Scientist: Which surface of this DUF3086 domain-containing protein from Synechococcales does our three-helix minibinder cover?

The target is MKGFQEYLGGALQDLVQSVENLELVVQPMVVQPSPLDQAADNAAAPDKPGESTPPPAVADTFRPDEELIRQTLERFLKQPDVYADPWNLRRSIDARDTALLEDWFFNQGGRGAQPSRGTRPRNILVSAALIAVIGELYGDQFQCLVLAGGPERLGEWRRGLQDALGLGREDFGPSSGIVLFERPEALVERADRLEERGEVPLILIDAAERSVDIPVLQFPLWLAFAAGPGERLDDDDLL

The starting binder is SKRELKDAYFGFVGAMLELFPDNQPLLYYTRNLAGKLSALFSTGASEAELDRRARAIVDEFMRLAKAEIERQKAAQ

Here is the predicted structure of the unmutated complex.
Amino acid sequence: MKGFQEYLGGALQDLVQSVENLELVVQPMVVQPSPLDQAADNAAAPDKPGESTPPPAVADTFRPDEELIRQTLERFLKQPDVYADPWNLRRSIDARDTALLEDWFFNQGGRGAQPSRGTRPRNILVSAALIAVIGELYGDQFQCLVLAGGPERLGEWRRGLQDALGLGREDFGPSSGIVLFERPEALVERADRLEERGEVPLILIDAAERSVDIPVLQFPLWLAFAAGPGERLDDDDLL
Amino acid sequence: SKRELKDAYFGFVGAMLELFPDNQPLLYYTRNLAGKLSALFSTGASEAELDRRARAIVDEFMRLAKAEIERQKAAQ
């Protein structure tokens, strides 16, 4: 079928022309769905095709669990429990955090990028809330896989998840609930083996990961954040 | 075939990831494009329906990406 090939070729050429004369974009990212909502006739269109019926099969992945997911998120919002058992959320989140996760579950079907919540620790906290919800859904039948490009950022993920979920060092590692990866190839191999065993890989992609392999993006559950305004993308990182 | 269709759309995603590797707003939209396409191609819809819905997803991405590129050019 040549039609889709011609369409995509045209779209690619259109964007290549559009980026001509665009200087290197190392400016701080201004990721606000609102500005694009106004300029672009709206964010409702990308996440939720406003006037057209959305593709229902994608959004239905979590429909059978909608009540449980919403009740769990509401509990995190309204009844934080700093003494929760391990793997349950020990820090409060706000209404924007719960709205972000509801969008991820019910509009993105468990795979997509989200705007930063302002700082790396906050993004990790929202990710911890996600892990706690996934634990309610899958029990022991999932493993969380974190991709970040260096030991410092992986350390931030480990410490933030330990704090938010009441975890210890024994909860991280190849035979544990959370595994940290610097390289996407190793993550993909792990995710493949989980699926072969009937288990669910939950993939978390650090905001600084720029060149994520396409195979990672084809797994069923992944969350990535855009870098926030207060999170400079390393002044010297011009790649 | 459905495989050829999926490969073409994810080839487009790959091209976008290479086109603006350090442009965080455009990478945000590209990752969301990938997510929507991945979810769509998991649905089992017919090839014609997959192409129709995938085109709508790419059309919206194109609109958002081009608007962001123009915003960035104006800010230079």

Colleague: It covers the target's N-terminal helix, including F4, Y7, L8 and L15, and a neighbouring patch formed around Q108 to P115 and E209 to A226. All structures and outcomes here are computed predictions, with no binding measurements behind them.

Scientist: What does D22→N do, in the loop after the binder's first helix?

Colleague: It is predicted to improve binding and becomes the template, the design we build on. D22 forms a salt bridge with target R210, whereas the uncharged asparagine only grazes it. Losing that attraction does not explain the gain.

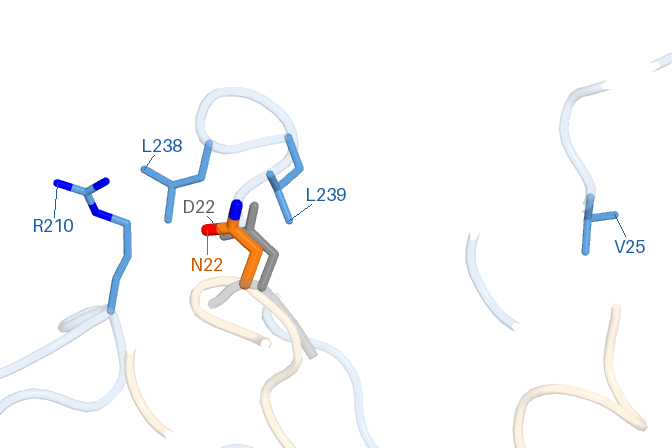
D22→N with the old side chain gray, the new one orange, and target V25, R210, L238 and L239 blue. Throughout, dashed lines are the polar contacts of just the one model drawn; only those that persist from model to model count as bonds in the text.

Scientist: And N32→Y, in the second helix?

Colleague: That falls far behind in the prediction, so N32 stays. Its small amide hydrogen-bonds to target Q108 and the backbone of A113, and rests against A113. Tyrosine finds no lasting contact and the binder shifts, suggesting that the ring cannot fit this polar site.

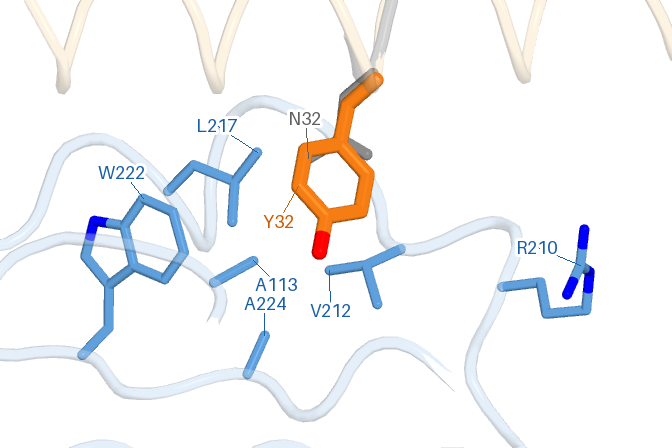
N32→Y near target A113, V212 and W222, with the old binder overlaid on the new pose.

Scientist: What about G35→Y, a turn further along?

Colleague: It is a much poorer predicted binder and is dropped. G35 lightly brushes target R111 and W222. Tyrosine holds neither, and the binder moves, pulling its N32 off target A113. Having no side chain here probably lets the helix lie close.

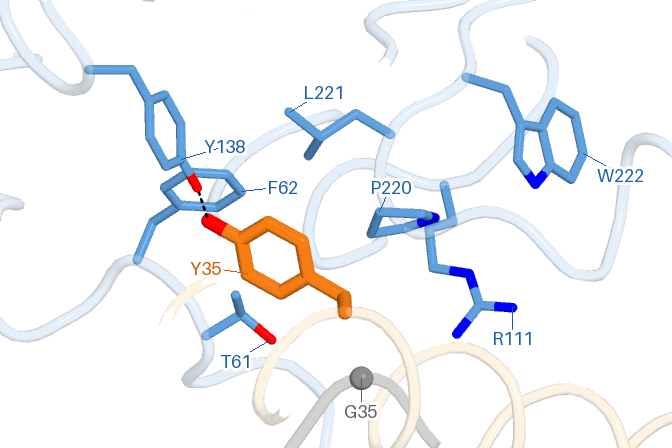
G35→Y with target R111, P220, L221 and W222.

Scientist: How does A8→I fare in the first helix?

Colleague: The swap is predicted to be neutral, and alanine stays. A8 already touches target F4. The larger isoleucine also reaches Q5, but that extra surface seems to add little.

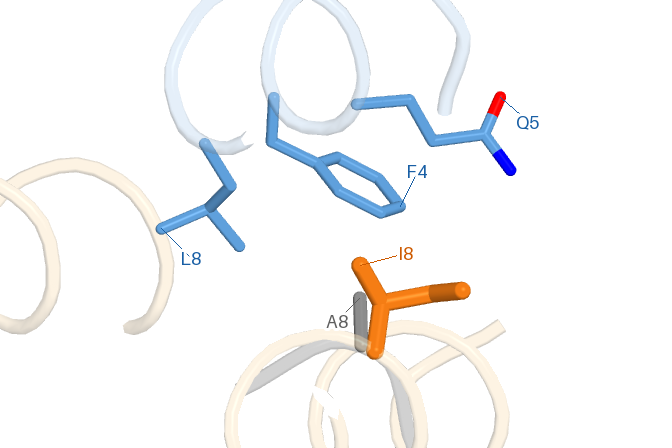
A8→I beside target F4, Q5 and L8.

Scientist: What happens with K6→N/Y28→E, in the first and second helices?

Colleague: The pair is predicted to impair binding severely and is discarded. K6 hydrogen-bonds to target Q218, while Y28 lies across target A113, Q114, P115, A226 and P229. Neither replacement keeps a stable contact, and the binder shifts. Glutamate is plausibly a poor substitute for a broad ring, but either swap could be responsible.

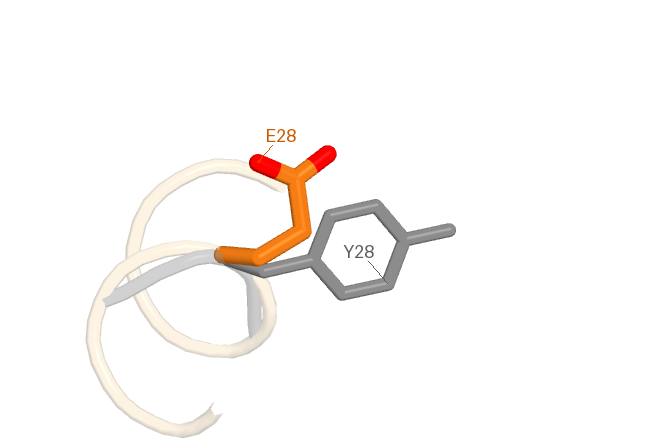
Y28→E with the old binder overlaid on the new pose and no target residue close enough to draw.

Scientist: And V13→Y, in the first helix?

Colleague: It comes out far behind in the prediction, so valine remains. V13 sits against target I214. Tyrosine touches V212, I214 and L217 and hydrogen-bonds to the V212 backbone, but the binder moves and its K6 and F10 lose target Q218. The bulk apparently gains local contacts at the expense of the wider fit.

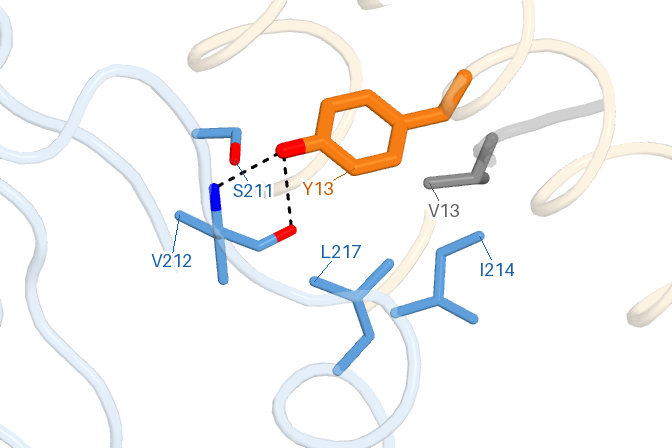
V13→Y among target S211, V212, I214 and L217.

Scientist: What does V58→A/F61→R do in the third helix?

Colleague: This step is predicted to be strongly deleterious and is not kept. Position 58 touches target Y7 either way. F61 lies against target L15, whereas arginine pairs with target D65 in a different binding arrangement. Losing hydrophobic packing is a likely cause, though the swaps cannot be separated.

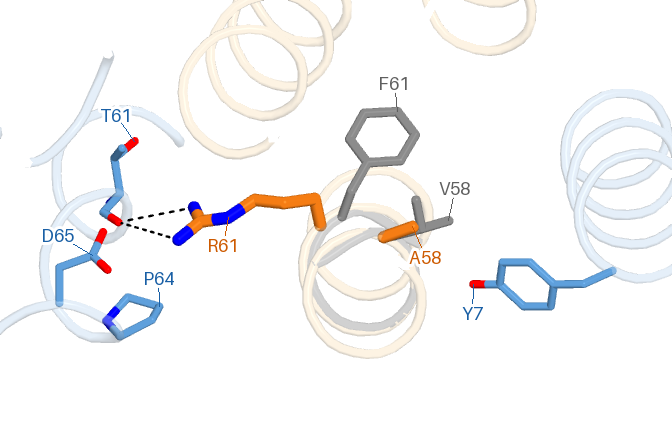
V58→A/F61→R with target Y7, T61, P64 and D65, and the old binder overlaid on the new pose.

Scientist: How about N23→S, in the loop after the first helix?

Colleague: It gives a better predicted binder and joins the template. Asparagine skims target L22, while serine skims V25 and Q27. Nearby, binder Q24 gains a hydrogen bond to the target's A227 backbone, and binder P25 and Y28 meet target P28 and M29, respectively. The smaller residue may help its neighbours settle.

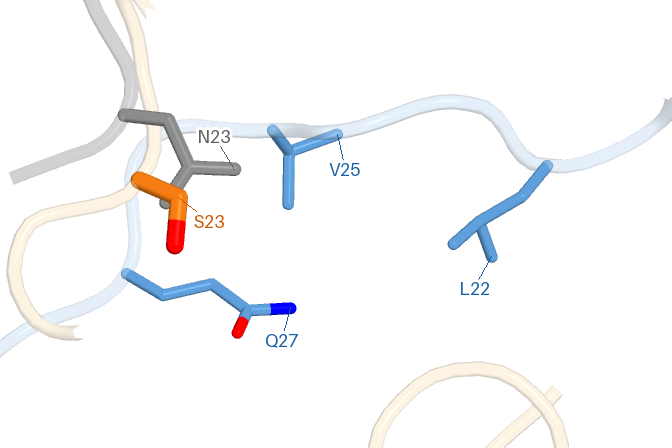
N23→S near target L22, V25 and Q27.

Scientist: And F12→Y, in the first helix?

Colleague: Predicted binding is about the same, and F12 stays. Both rings nestle against target L8, A11 and L12, so the added hydroxyl seems tolerated without offering anything.

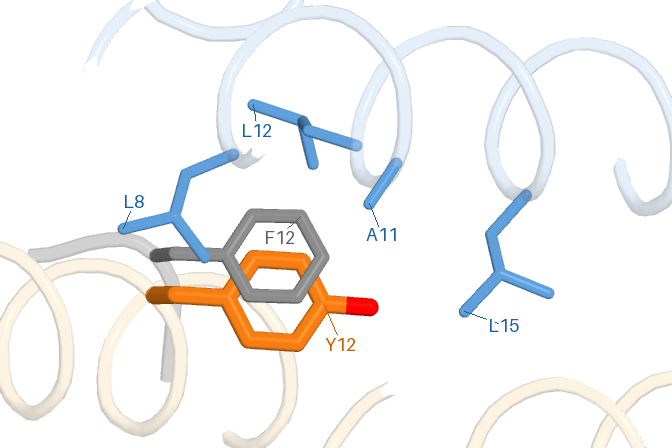
F12→Y against target L8, A11, L12 and L15.

Scientist: What comes of D51→S, in the third helix?

Colleague: It comes out level in the prediction, leaving the template unchanged. Aspartate only grazes target F4, and serine has no persistent contact. Binder R55 loses its hydrogen bond to the target's G3 backbone, at no evident cost.

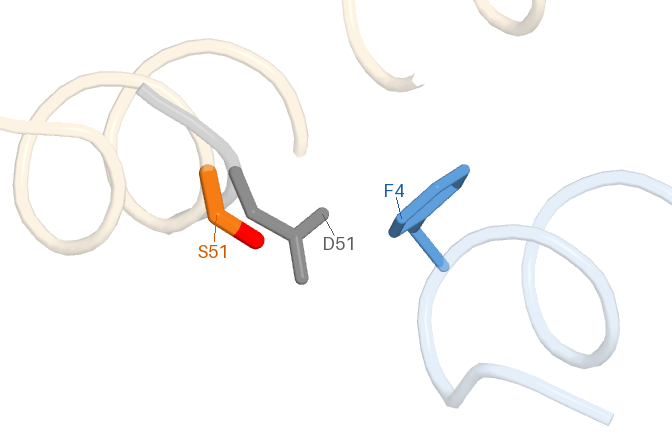
D51→S near target F4.

Scientist: What about S1→G/P21→R, at the N-terminus and just after the first helix?

Colleague: Together they are predicted to be beneficial, and both enter the template. Position 1 has no lasting target contact before or after. P21 brushes target R210, whereas the long arginine hydrogen-bonds to target S211. Elsewhere, binder K66 gains packing with target D14, while binder A15 and F20 lose target L12 and V19. The new bond may help, but neither swap is tested alone.

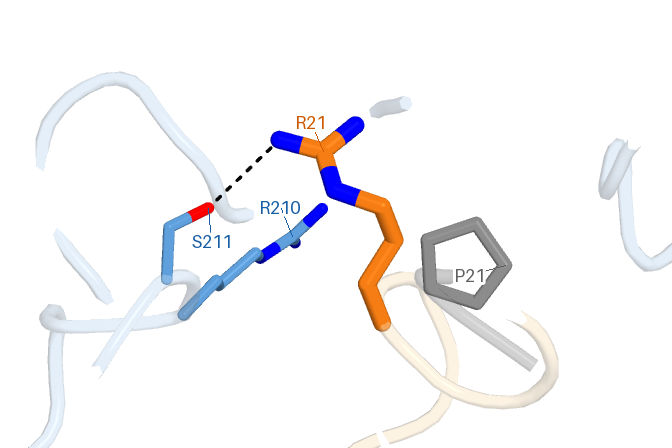
P21→R beside target R210 and S211.

Scientist: How does F10→Q do in the first helix?

Colleague: It is predicted to be neutral, so F10 remains. The ring lies against target I214 and Q218. Glutamine still touches I214 and hydrogen-bonds to Q218, perhaps making up for the lost aromatic surface.

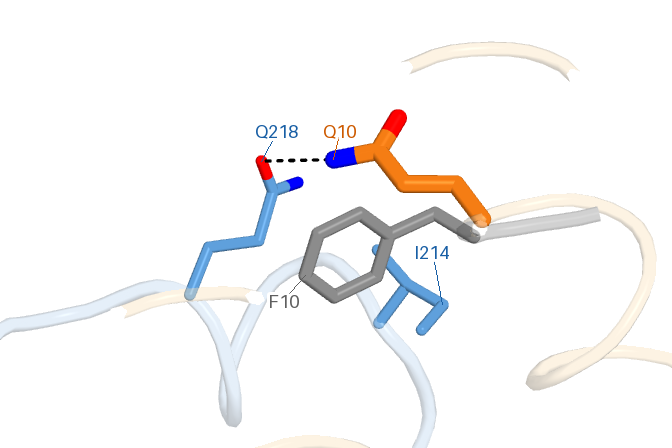
F10→Q with target I214 and Q218.

Scientist: And N22→W/R31→T, in the loop and second helix?

Colleague: That makes a far poorer predicted binder, and neither is kept. R31 hydrogen-bonds to the target's E209 backbone and lies along V212 and W222. The shorter threonine touches A113 and W222 without that bond. Tryptophan trades light contacts with target L24, V25 and R210 for packing against L22. The binder shifts, and its L17 and L27 lose target I214 and R210. Lost reach, added bulk or both could be to blame.

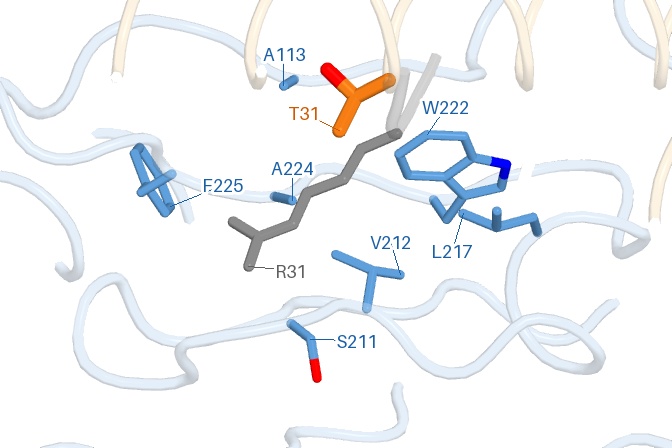
R31→T among target A113, V212, L217 and W222.

Scientist: What does R53→K/E60→R do in the third helix?

Colleague: The prediction is essentially unchanged, and the template stays. Lysine loses R53's faint contact with target P56. E60 has no steady partner, while arginine forms salt bridges with target E195 and E196. However, the binder shifts and its F10 and V13 leave target I214, so gains and losses may cancel.

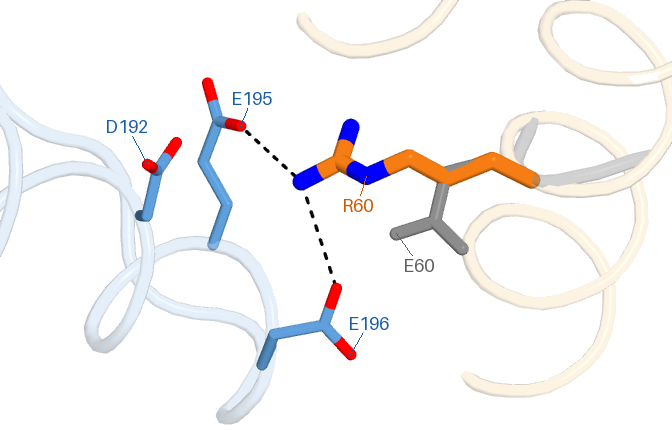
E60→R near target D192, E195 and E196, with the old binder overlaid on the new pose.

Scientist: And D51→S on the current template?

Colleague: Again it is predicted to be neutral and is not adopted. The slight touch on target F4 disappears, as does binder R55's bond to the target's G3 backbone, suggesting that both are dispensable.

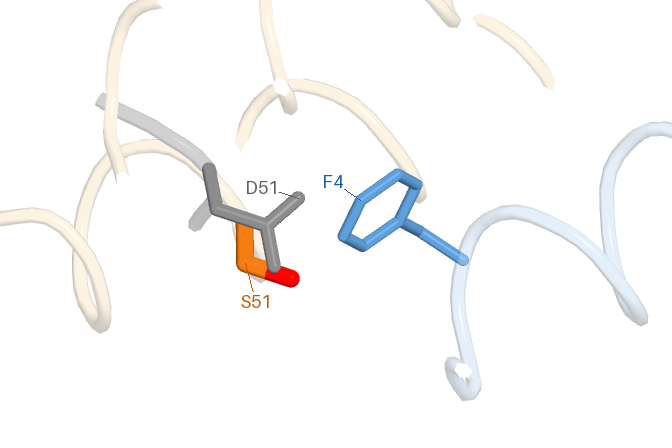
D51→S alongside target F4.

Scientist: Which design is best overall?

Colleague: The one carrying S1→G/P21→R/D22→N/N23→S, a far better predicted binder than the start, with a confidently modelled interface.

Its sequence is GKRELKDAYFGFVGAMLELFRNSQPLLYYTRNLAGKLSALFSTGASEAELDRRARAIVDEFMRLAKAEIERQKAAQ

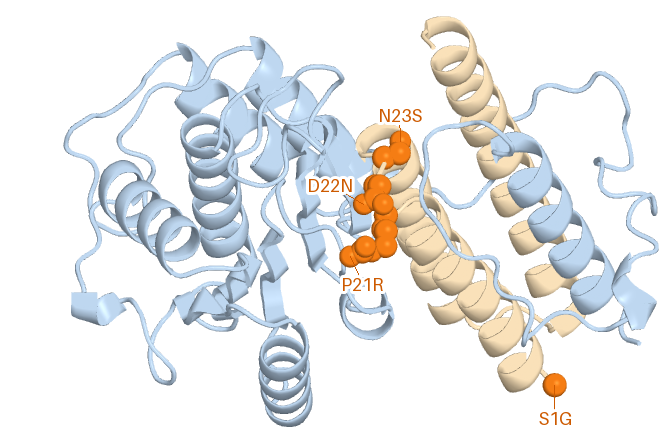
The final complex, with the target pale blue, the binder pale orange and side chains that differ from the start as orange spheres.

Scientist: So what does this target want from a binder?

Colleague: The predictions favor a design with a hydrophobic face along the target's N-terminal helix. Binder position 8 meets F4 with alanine or isoleucine, and position 12 covers L8, A11 and L12 with phenylalanine or tyrosine. Binder V58 and F61 lie against target Y7 and L15.

On the neighbouring patch, they favor compact V13 against target I214, the N32 amide bonding to target Q108 and A113, and glycine at 35. Position 10 accepts phenylalanine or glutamine. K6, aromatic Y28 and long R31 look worth keeping, although, as with V58 and F61, the evidence comes from paired swaps.

Every predicted gain involves the binder's loop at 21 to 23, where the favored design has arginine followed by small, uncharged polar residues. Avoid tyrosine, and probably similar bulk, at 13, 32 and 35, and be wary of new contacts that come with displacing the binder from its existing ones.